# Shaping a nanobody against a NIPSNAP protein

The target is a NIPSNAP domain-containing protein from Hydrogenophaga sp.

Target sequence: MIAFVRVAGVKPGKTGAALAFAKEMATYFKETQKRELEVLLPIGGAVQRVAWSARYNDLTELESVMNKLTSDPKYWELVNSASDNFIPGSFHDAIWKTV

Starting nanobody, numbered sequentially along the chain: QVQLQESGGGLVQAGGSLRLSCAASGRLGSNAPVGWYRQAPGKERELVATIPSGDVTSYADSVRGRFTIARDNAKNTVYLQMNSLNPEDTAVYYCNANEMERFFGPIETYWGQGTQVTVSS

Co-folded model of the target and the binder:
């Protein structure tokens, strides 16, 4: 199994808007990819962040899903509508293998 | 780092045409998502036209058939041809692009400073 995790830093005063966007992205992801996208908030350690997580059978499946998202104009409209809520350069993607 | 600069805005009579240009300083991938948004006074910024990847284009319903988005990768420039303009098209137009380092890498979002388009009746 592959775990994909994306973390982004949230600008001061933008936590509510960033969370609303994260939930909207999760809804879009479920509707278009028939998959769950978990929305994660920090409850300890570094705060002012939002994360998204999804699981895939392998890298081929992850790549297929990402290709569908990035070719969909609605995906970019969602990303771009919320860009002002996040700290520039703070997006970090990680890909993990479960054992 | 990518910087976007719009040009070609101005005042035009209803029924007229304008061509907006967006020059990128820095390298955008040939398949990088690019688009045009607009914001009228008192309204939220809205999508006008986009090339999300490859050669696929998409348009807002309000501009379909009147506006055409095009990309010239050799010139590192994105265009918006606007025909049959009406006063409701009056807005600041913003160029947008996203950096795609990898399929799975970070996404960076870039916006231009905007160009004013004013359509008089």
């Amino acid at each position: 199994m592959i775990a994909f995790v994306r973390v982004a830093g949230v600008k001061p005063g933008k936590t509510g808007a960033a969370l609303a966007f994260a939930k909207e992205m999760a809804t879009y992801f479920k509707e278009t990819q028939k998959r769950e996208l978990e929305v994660l908030l920090p409850i300890g350690g570094a705060v002012q962040r939002v994360a998204w997580s999804a699981r895939y059978n392998d890298l081929t499946e992850l790549e297929s899903v990402m290709n569908k998202l990035t070719s969909d104009p609605k995906y970019w409209e969602l990303v771009n509508s919320a860009s002002d809520n996040f700290i520039p350069g703070s997006f970090h993607d990680a890909i993990w293998k479960t054992v | 780092q990518v910087q976007l600069q719009e040009s070609g805005g101005g005042l035009v009579q209803a029924g007229g045409s304008l061509r907006l240009s967006c020059a990128a300083s820095g390298r955008l991938g040939s398949n990088a998502p690019v688009g045009w948004y607009r914001q009228a006074p008192g309204k939220e910024r809205e999508l006008v036209a986009t090339i999300p990847s490859g050669d696929v284009t998409s348009y807002a319903d309000s501009v379909r058939g009147r506006f055409t988005i095009a990309r010239d990768n050799a010139k590192n420039t994105v265009y918006l041809q606007m025909n049959s303009l009406n006063p409701e098209d009056t807005a600041v137009y913003y160029c947008n692009a996203n950096e795609m380092e990898r399929f799975f890498g970070p996404i960076e979002t870039y916006w231009g400073q905007g160009t004013q388009v004013t359509v008089s009746s």

All structures and effects here come from a prediction model, not from measurement, and real binding may differ.

1. The first design changes the nanobody's Pro33 to Gln in CDR1, and Asn98 to Trp and Met100 to Val in CDR3. It scores far below the start, which remains the running best. Pro33 and Asn98 both rested against the target's Trp76, and Asn98 hydrogen-bonded to target Asn80. The model now finds no reliable placement, perhaps because the bulky new tryptophan crowds that helix.

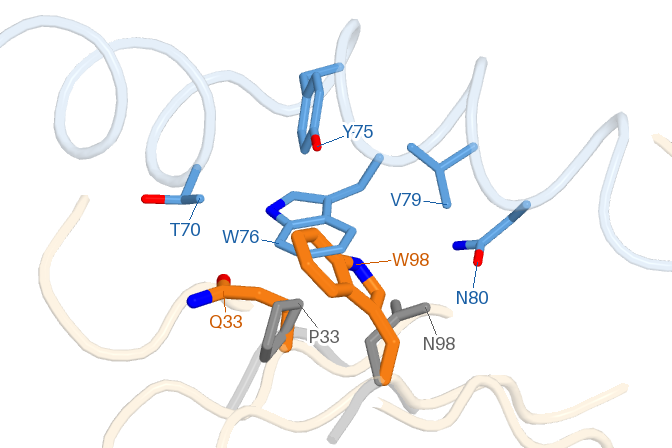
Asn98 to Trp and Pro33 to Gln, overlaid on the earlier pose near Trp76 and Asn80, with old side chains gray, new ones orange and target residues blue. These views use one predicted model apiece and draw its polar contacts as dashes; only those that persist from model to model count as bonds in the text.

2. Asn98 to Phe and Phe103 to Glu, both in CDR3, greatly reduce predicted binding, so the start stands. The complex becomes too uncertain to read. Phenylalanine cannot make Asn98's hydrogen bond, and glutamate puts a negative charge where Phe103 met the target's acidic Glu63. Either could be responsible.

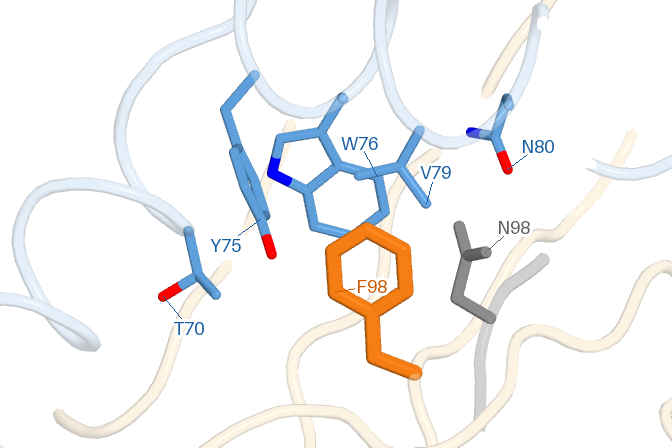
Asn98 to Phe beside target Trp76, Val79 and Asn80.

3. Next come Ser53 to Glu in CDR2, Asn96 to Phe and Phe104 to Met in CDR3. The modelled interface deteriorates, and none is kept. Glu53 stays peripheral, while Met104 retains target Ile95 and reaches Phe4, Asp93 and Arg6. However, Phe96 only leans on target Asn80, where Asn96 made a hydrogen bond. The nanobody's Thr109 picks up a bond to Asn80, but its Pro52 loses target Pro73.

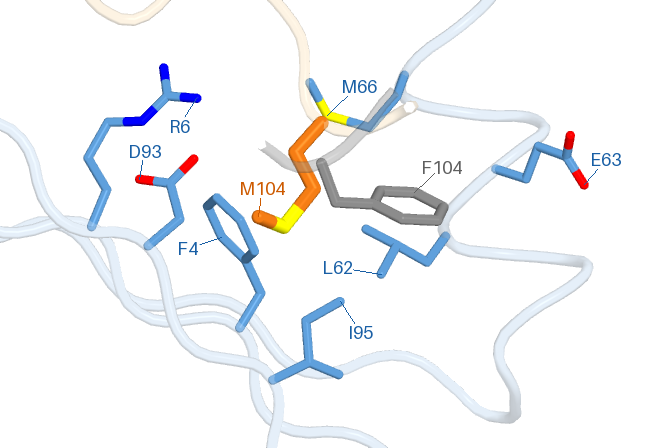
Phe104 to Met near target Phe4, Arg6, Asp93 and Ile95.

4. Ile107 to Leu, alone in CDR3, is predicted to improve binding and becomes the running best. Isoleucine lay against the target's Trp76; leucine keeps that contact and adds Phe91. Moving the branch point one carbon outward probably lets the same hydrophobic bulk fit both aromatic rings.

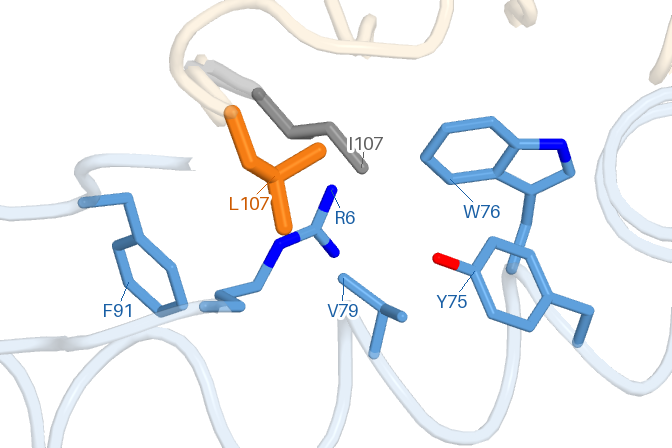
Ile107 to Leu among target Trp76, Val79 and Phe91.

5. With Ser53 to Lys and Phe104 to Ile, the design scores below the running best and is dropped. Lys53 keeps serine's contact with target Ser71 and adds a hydrogen bond to Asn67. The shorter Ile104 only grazes target Ile95, which phenylalanine covered, and that loss may outweigh the new bond.

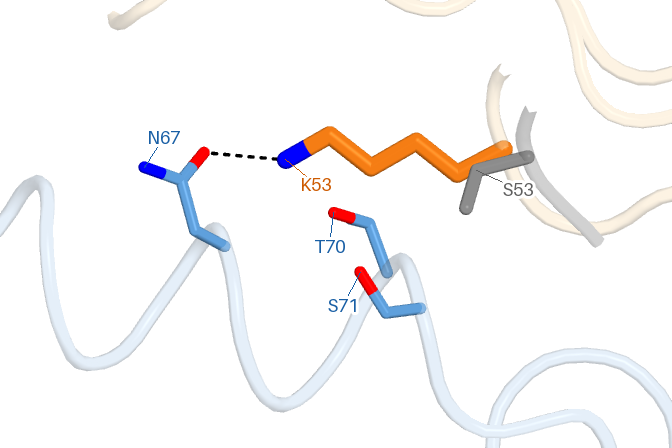
Ser53 to Lys beside target Asn67, Thr70 and Ser71.

6. Met100 to Tyr leaves predicted binding essentially unchanged, so methionine stays. It only brushed the target's Arg6 and Trp76, whereas the tyrosine ring settles against Thr70 and Trp76. There is room for an aromatic here, though the closer contact brings no clear gain.

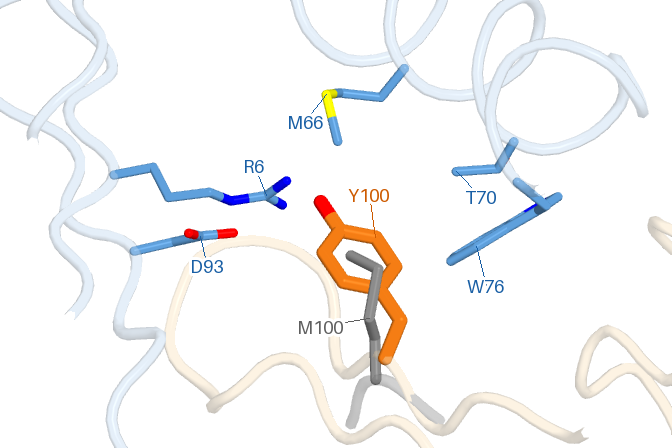
Met100 to Tyr near target Arg6, Thr70 and Trp76.

7. Two CDR3 replacements, Phe104 to Tyr and Thr109 to His, make the nanobody much less likely to bind, by the model, and are discarded. The old residues touched target Ile95 and Ser83, respectively. An added hydroxyl or a larger ring might fit poorly, but without a dependable structure the cause stays open.

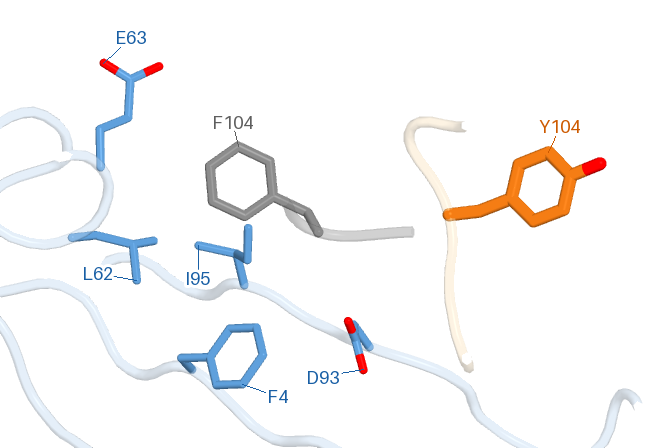
Phe104 to Tyr, overlaid on the earlier pose near target Phe4, Asp93 and Ile95.

8. This design combines Pro52 to Val and Gly54 to Asn in CDR2 with Gly105 to Arg in CDR3. Predicted binding is reduced, and the running best holds. Val52 adds target Trp76 to proline's contacts with Ser71 and Pro73. Position 54 stays off the target, and Arg105, like glycine, hardly reaches target Asp93. Framework Trp111 loses target Asn80, but with other contacts gained, the decline has no clear explanation.

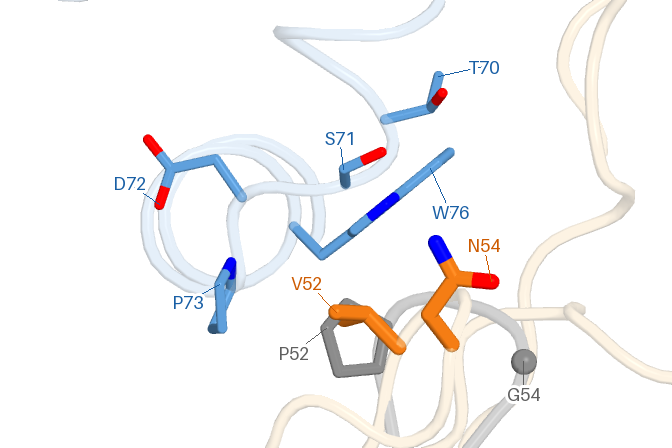
Pro52 to Val and Gly54 to Asn near target Ser71, Pro73 and Trp76.

9. Asn98 to His with Leu107 to His scores far below the running best and is set aside. No trustworthy pose emerges. Both original residues bordered the target's Trp76, and rigid, polar imidazoles may substitute poorly for the small amide bonded to Asn80 and the leucine against Phe91.

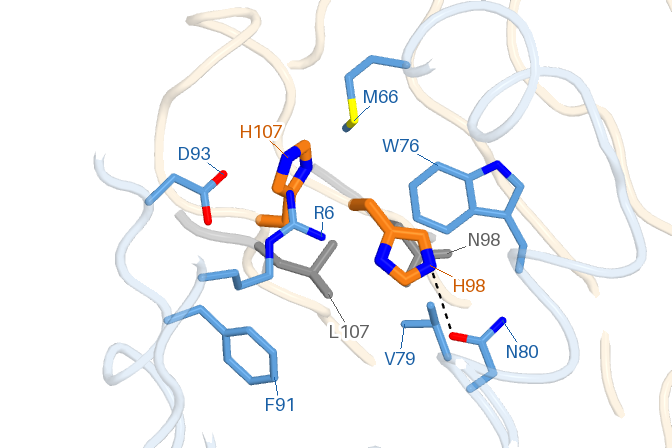
Leu107 to His and Asn98 to His around target Trp76, Asn80 and Phe91.

10. Phe104 to Met and Pro106 to Tyr, both in CDR3, are predicted to impair binding and are not adopted. Tyr106 meets target Val79 and Phe91, where proline only skimmed Phe91. Met104, however, gives up target Ile95 and finds no steady partner, unlike in design 3. Removing the proline may have reshaped the loop.

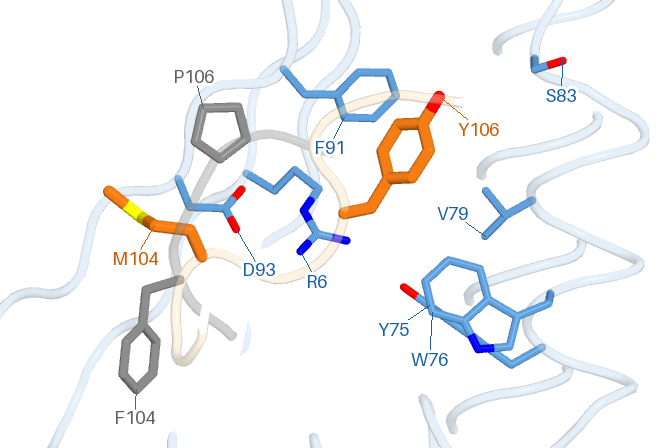
Phe104 to Met and Pro106 to Tyr near target Val79, Phe91 and Asp93.

11. After Pro52 to Phe and Asn98 to Ser, the modelled interface deteriorates sharply, so neither goes forward. The model cannot settle on a placement. Phenylalanine may be too large for proline's spot by target Ser71 and Pro73, or serine too short to take over Asn98's contacts with Trp76 and Asn80.

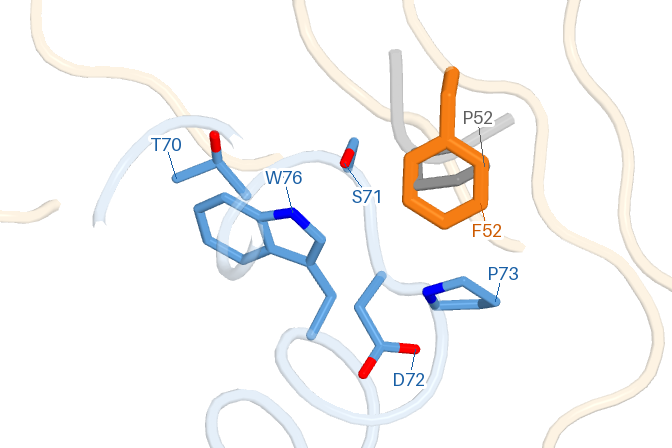
Pro52 to Phe, overlaid on the earlier pose by target Ser71, Pro73 and Trp76.

12. Pro52 to Val and Gly105 to Arg return, now with Phe104 to Gly. Predicted binding is improved, and all three join Leu107 in the running best. Val52 keeps target Ser71 and Pro73, while CDR3 rearranges. Gly104 trades contact with target Ile95 for a backbone hydrogen bond to Tyr75. Arg105 now lies along the target's Arg6, Phe91, His92 and Asp93, bonding to the Phe91 backbone. The nanobody's Phe103 reaches target Phe4, although Leu107 loses its contacts. Comparison with design 8 suggests that a flexible glycine at 104 lets the arginine engage, though that design also altered position 54.

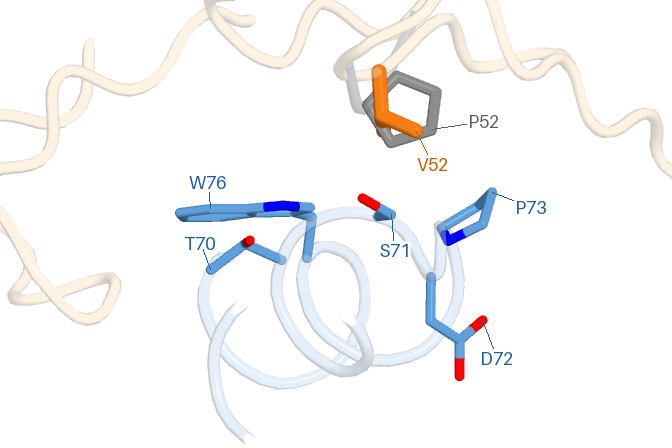
Pro52 to Val beside target Ser71, Pro73 and Trp76.

13. Val56 to Ala, in CDR2, scores level with the running best, so valine stays. A faint touch on the target's Ser71 gives way to contact with Pro73. Either small hydrophobic side chain seems adequate at this edge.

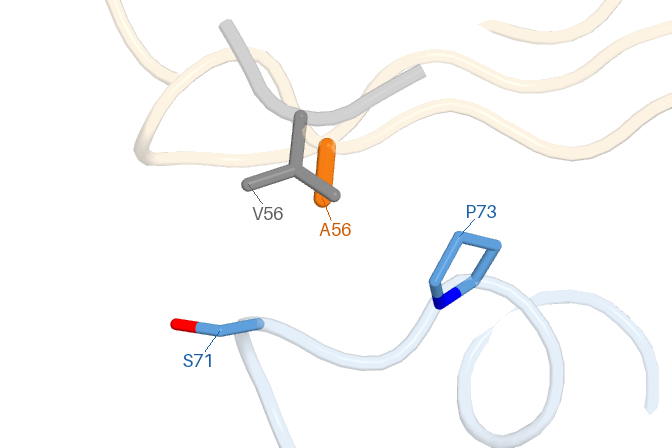
Val56 to Ala near target Ser71 and Pro73.

14. Asn98 to Gln plus Phe103 to Tyr leaves predicted binding about the same and is not retained. Gln98 holds on to target Trp76 but loses the hydrogen bond to Asn80. Tyr103 occupies phenylalanine's largely hydrophobic pocket, formed by target Phe4, Leu62, Glu63, Met66 and Ile95, losing Leu59 but hydrogen-bonding to Glu63. Gains and losses may cancel.

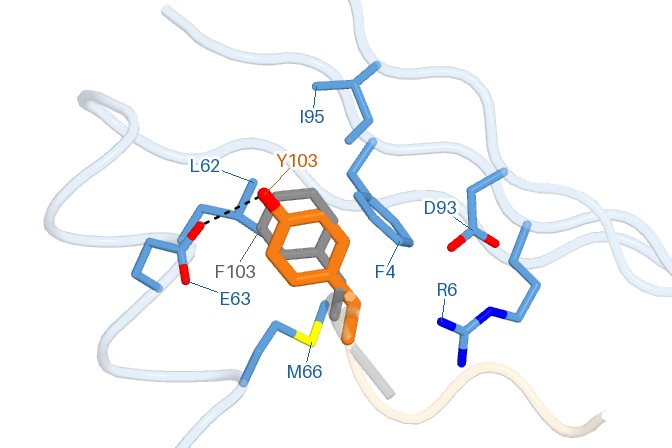
Phe103 to Tyr among target Phe4, Leu62, Glu63, Met66 and Ile95.

15. With Thr50 to Tyr in CDR2 and Met100 to Phe, the nanobody is about as likely to bind, by the model, and the running best is unchanged. Threonine scarcely met target Pro73; Tyr50 covers Pro73 and Trp76 and hydrogen-bonds to Asn80. Phe100 matches methionine's contacts with target Thr70 and Trp76. Why the added contacts bring no benefit is unclear.

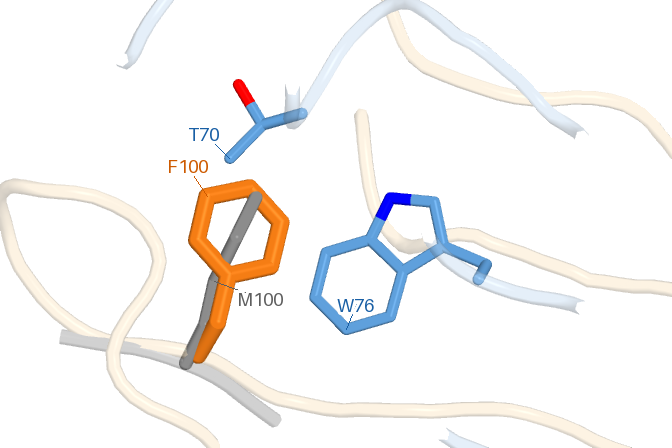
Met100 to Phe against target Thr70 and Trp76.

16. Ser53 to Ile, Phe103 to Gln and Gly104 to Glu together score far below the running best and are dropped. No pose is dependable. Ser53 was marginal, so suspicion falls on CDR3: polar glutamine is a poor match for Phe103's greasy pocket, and glutamate could disturb the turn where Gly104 bonded to target Tyr75.

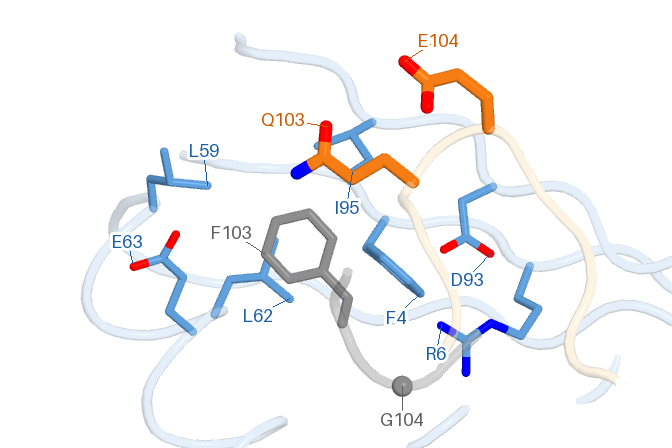
Phe103 to Gln and Gly104 to Glu, overlaid on the earlier pose near target Phe4, Leu62, Glu63 and Ile95.

17. Asp55 to Gly in CDR2 accompanies Met100 to Tyr. The modelled interface improves, and both enter the running best. Tyr100 touches target Thr70 and Trp76, as methionine did, and position 55 has no steady contact before or after. Tyrosine alone was neutral in design 6, so the gain could reflect the rearranged CDR3, the lost charge or a more flexible CDR2; the contacts do not decide.

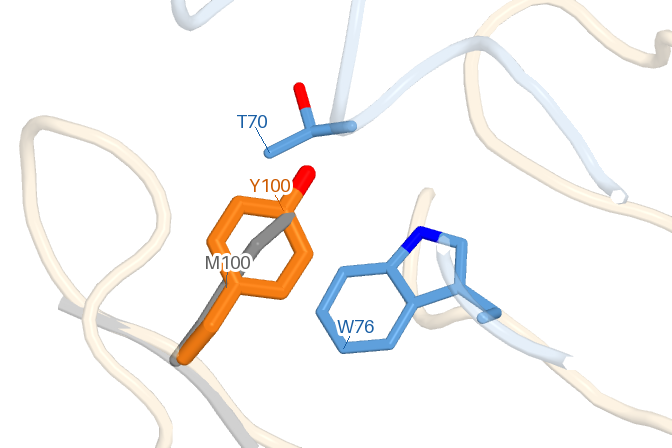
Met100 to Tyr against target Thr70 and Trp76.

18. Pro33 to Tyr, Ser53 to Lys and Tyr100 to Phe greatly reduce predicted binding, and none is kept. Tyr33 extends from target Trp76 to Pro73, but the nanobody's Val52 loses both and its Val56 loses Pro73. Lys53 finds no stable partner, while Phe100 preserves tyrosine's contacts. The large ring at 33 plausibly pushes CDR2 away.

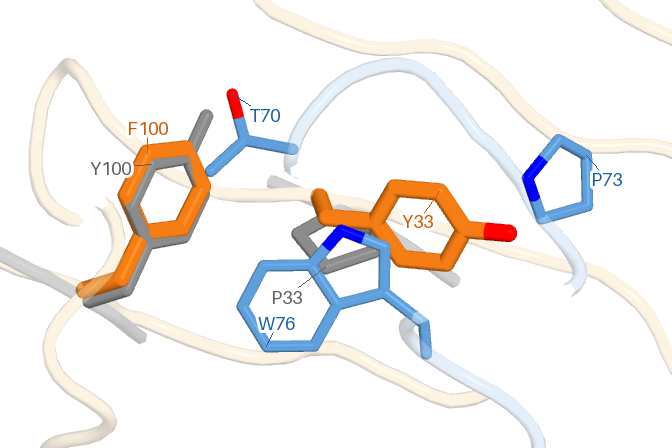
Tyr100 to Phe and Pro33 to Tyr near target Thr70, Pro73 and Trp76.

The best design overall is design 17, which scores far above the start and has a confidently modelled interface. It carries Pro52 to Val, Asp55 to Gly, Met100 to Tyr, Phe104 to Gly, Gly105 to Arg and Ile107 to Leu.

Final sequence: QVQLQESGGGLVQAGGSLRLSCAASGRLGSNAPVGWYRQAPGKERELVATIVSGGVTSYADSVRGRFTIARDNAKNTVYLQMNSLNPEDTAVYYCNANEYERFGRPLETYWGQGTQVTVSS

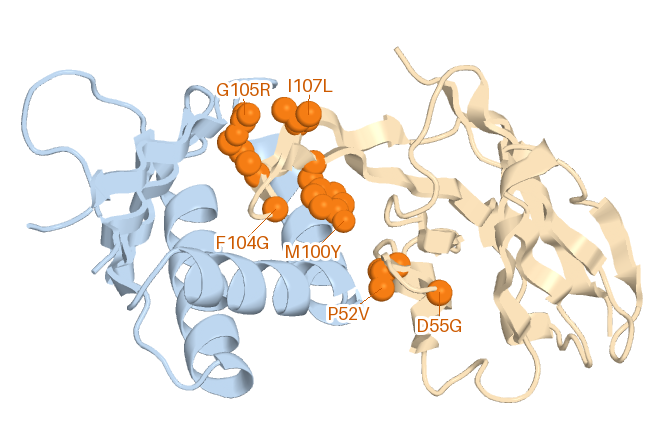
The whole final complex, with the target pale blue, the nanobody pale orange and side chains that differ from the start as orange spheres.

The predictions favor a binder that surrounds the target's helical Pro73 and Trp76 with compact side chains, such as Pro33, Val52 and Val56, plus a larger one such as Tyr100. Target Asn80 suits hydrogen-bonding partners, here Tyr37, Asn96 and Asn98, although glutamine was tolerated at 98 alongside Tyr103.

In CDR3, the model favors an aromatic ring at 103 for the pocket around target Phe4, Leu62, Met66 and Ile95, with Arg102 forming a salt bridge to target Glu63. Gly104 and Arg105 work as a pair in the model, bonding to target Tyr75 and the Phe91 backbone. Leucine at 107 helped before that loop rearranged.

The changes to avoid, all tested only in combination, are rings or serine at 98, glutamate or glutamine at 103, bulky aromatics at 33 or 52, and replacing Phe104 with methionine, isoleucine or tyrosine.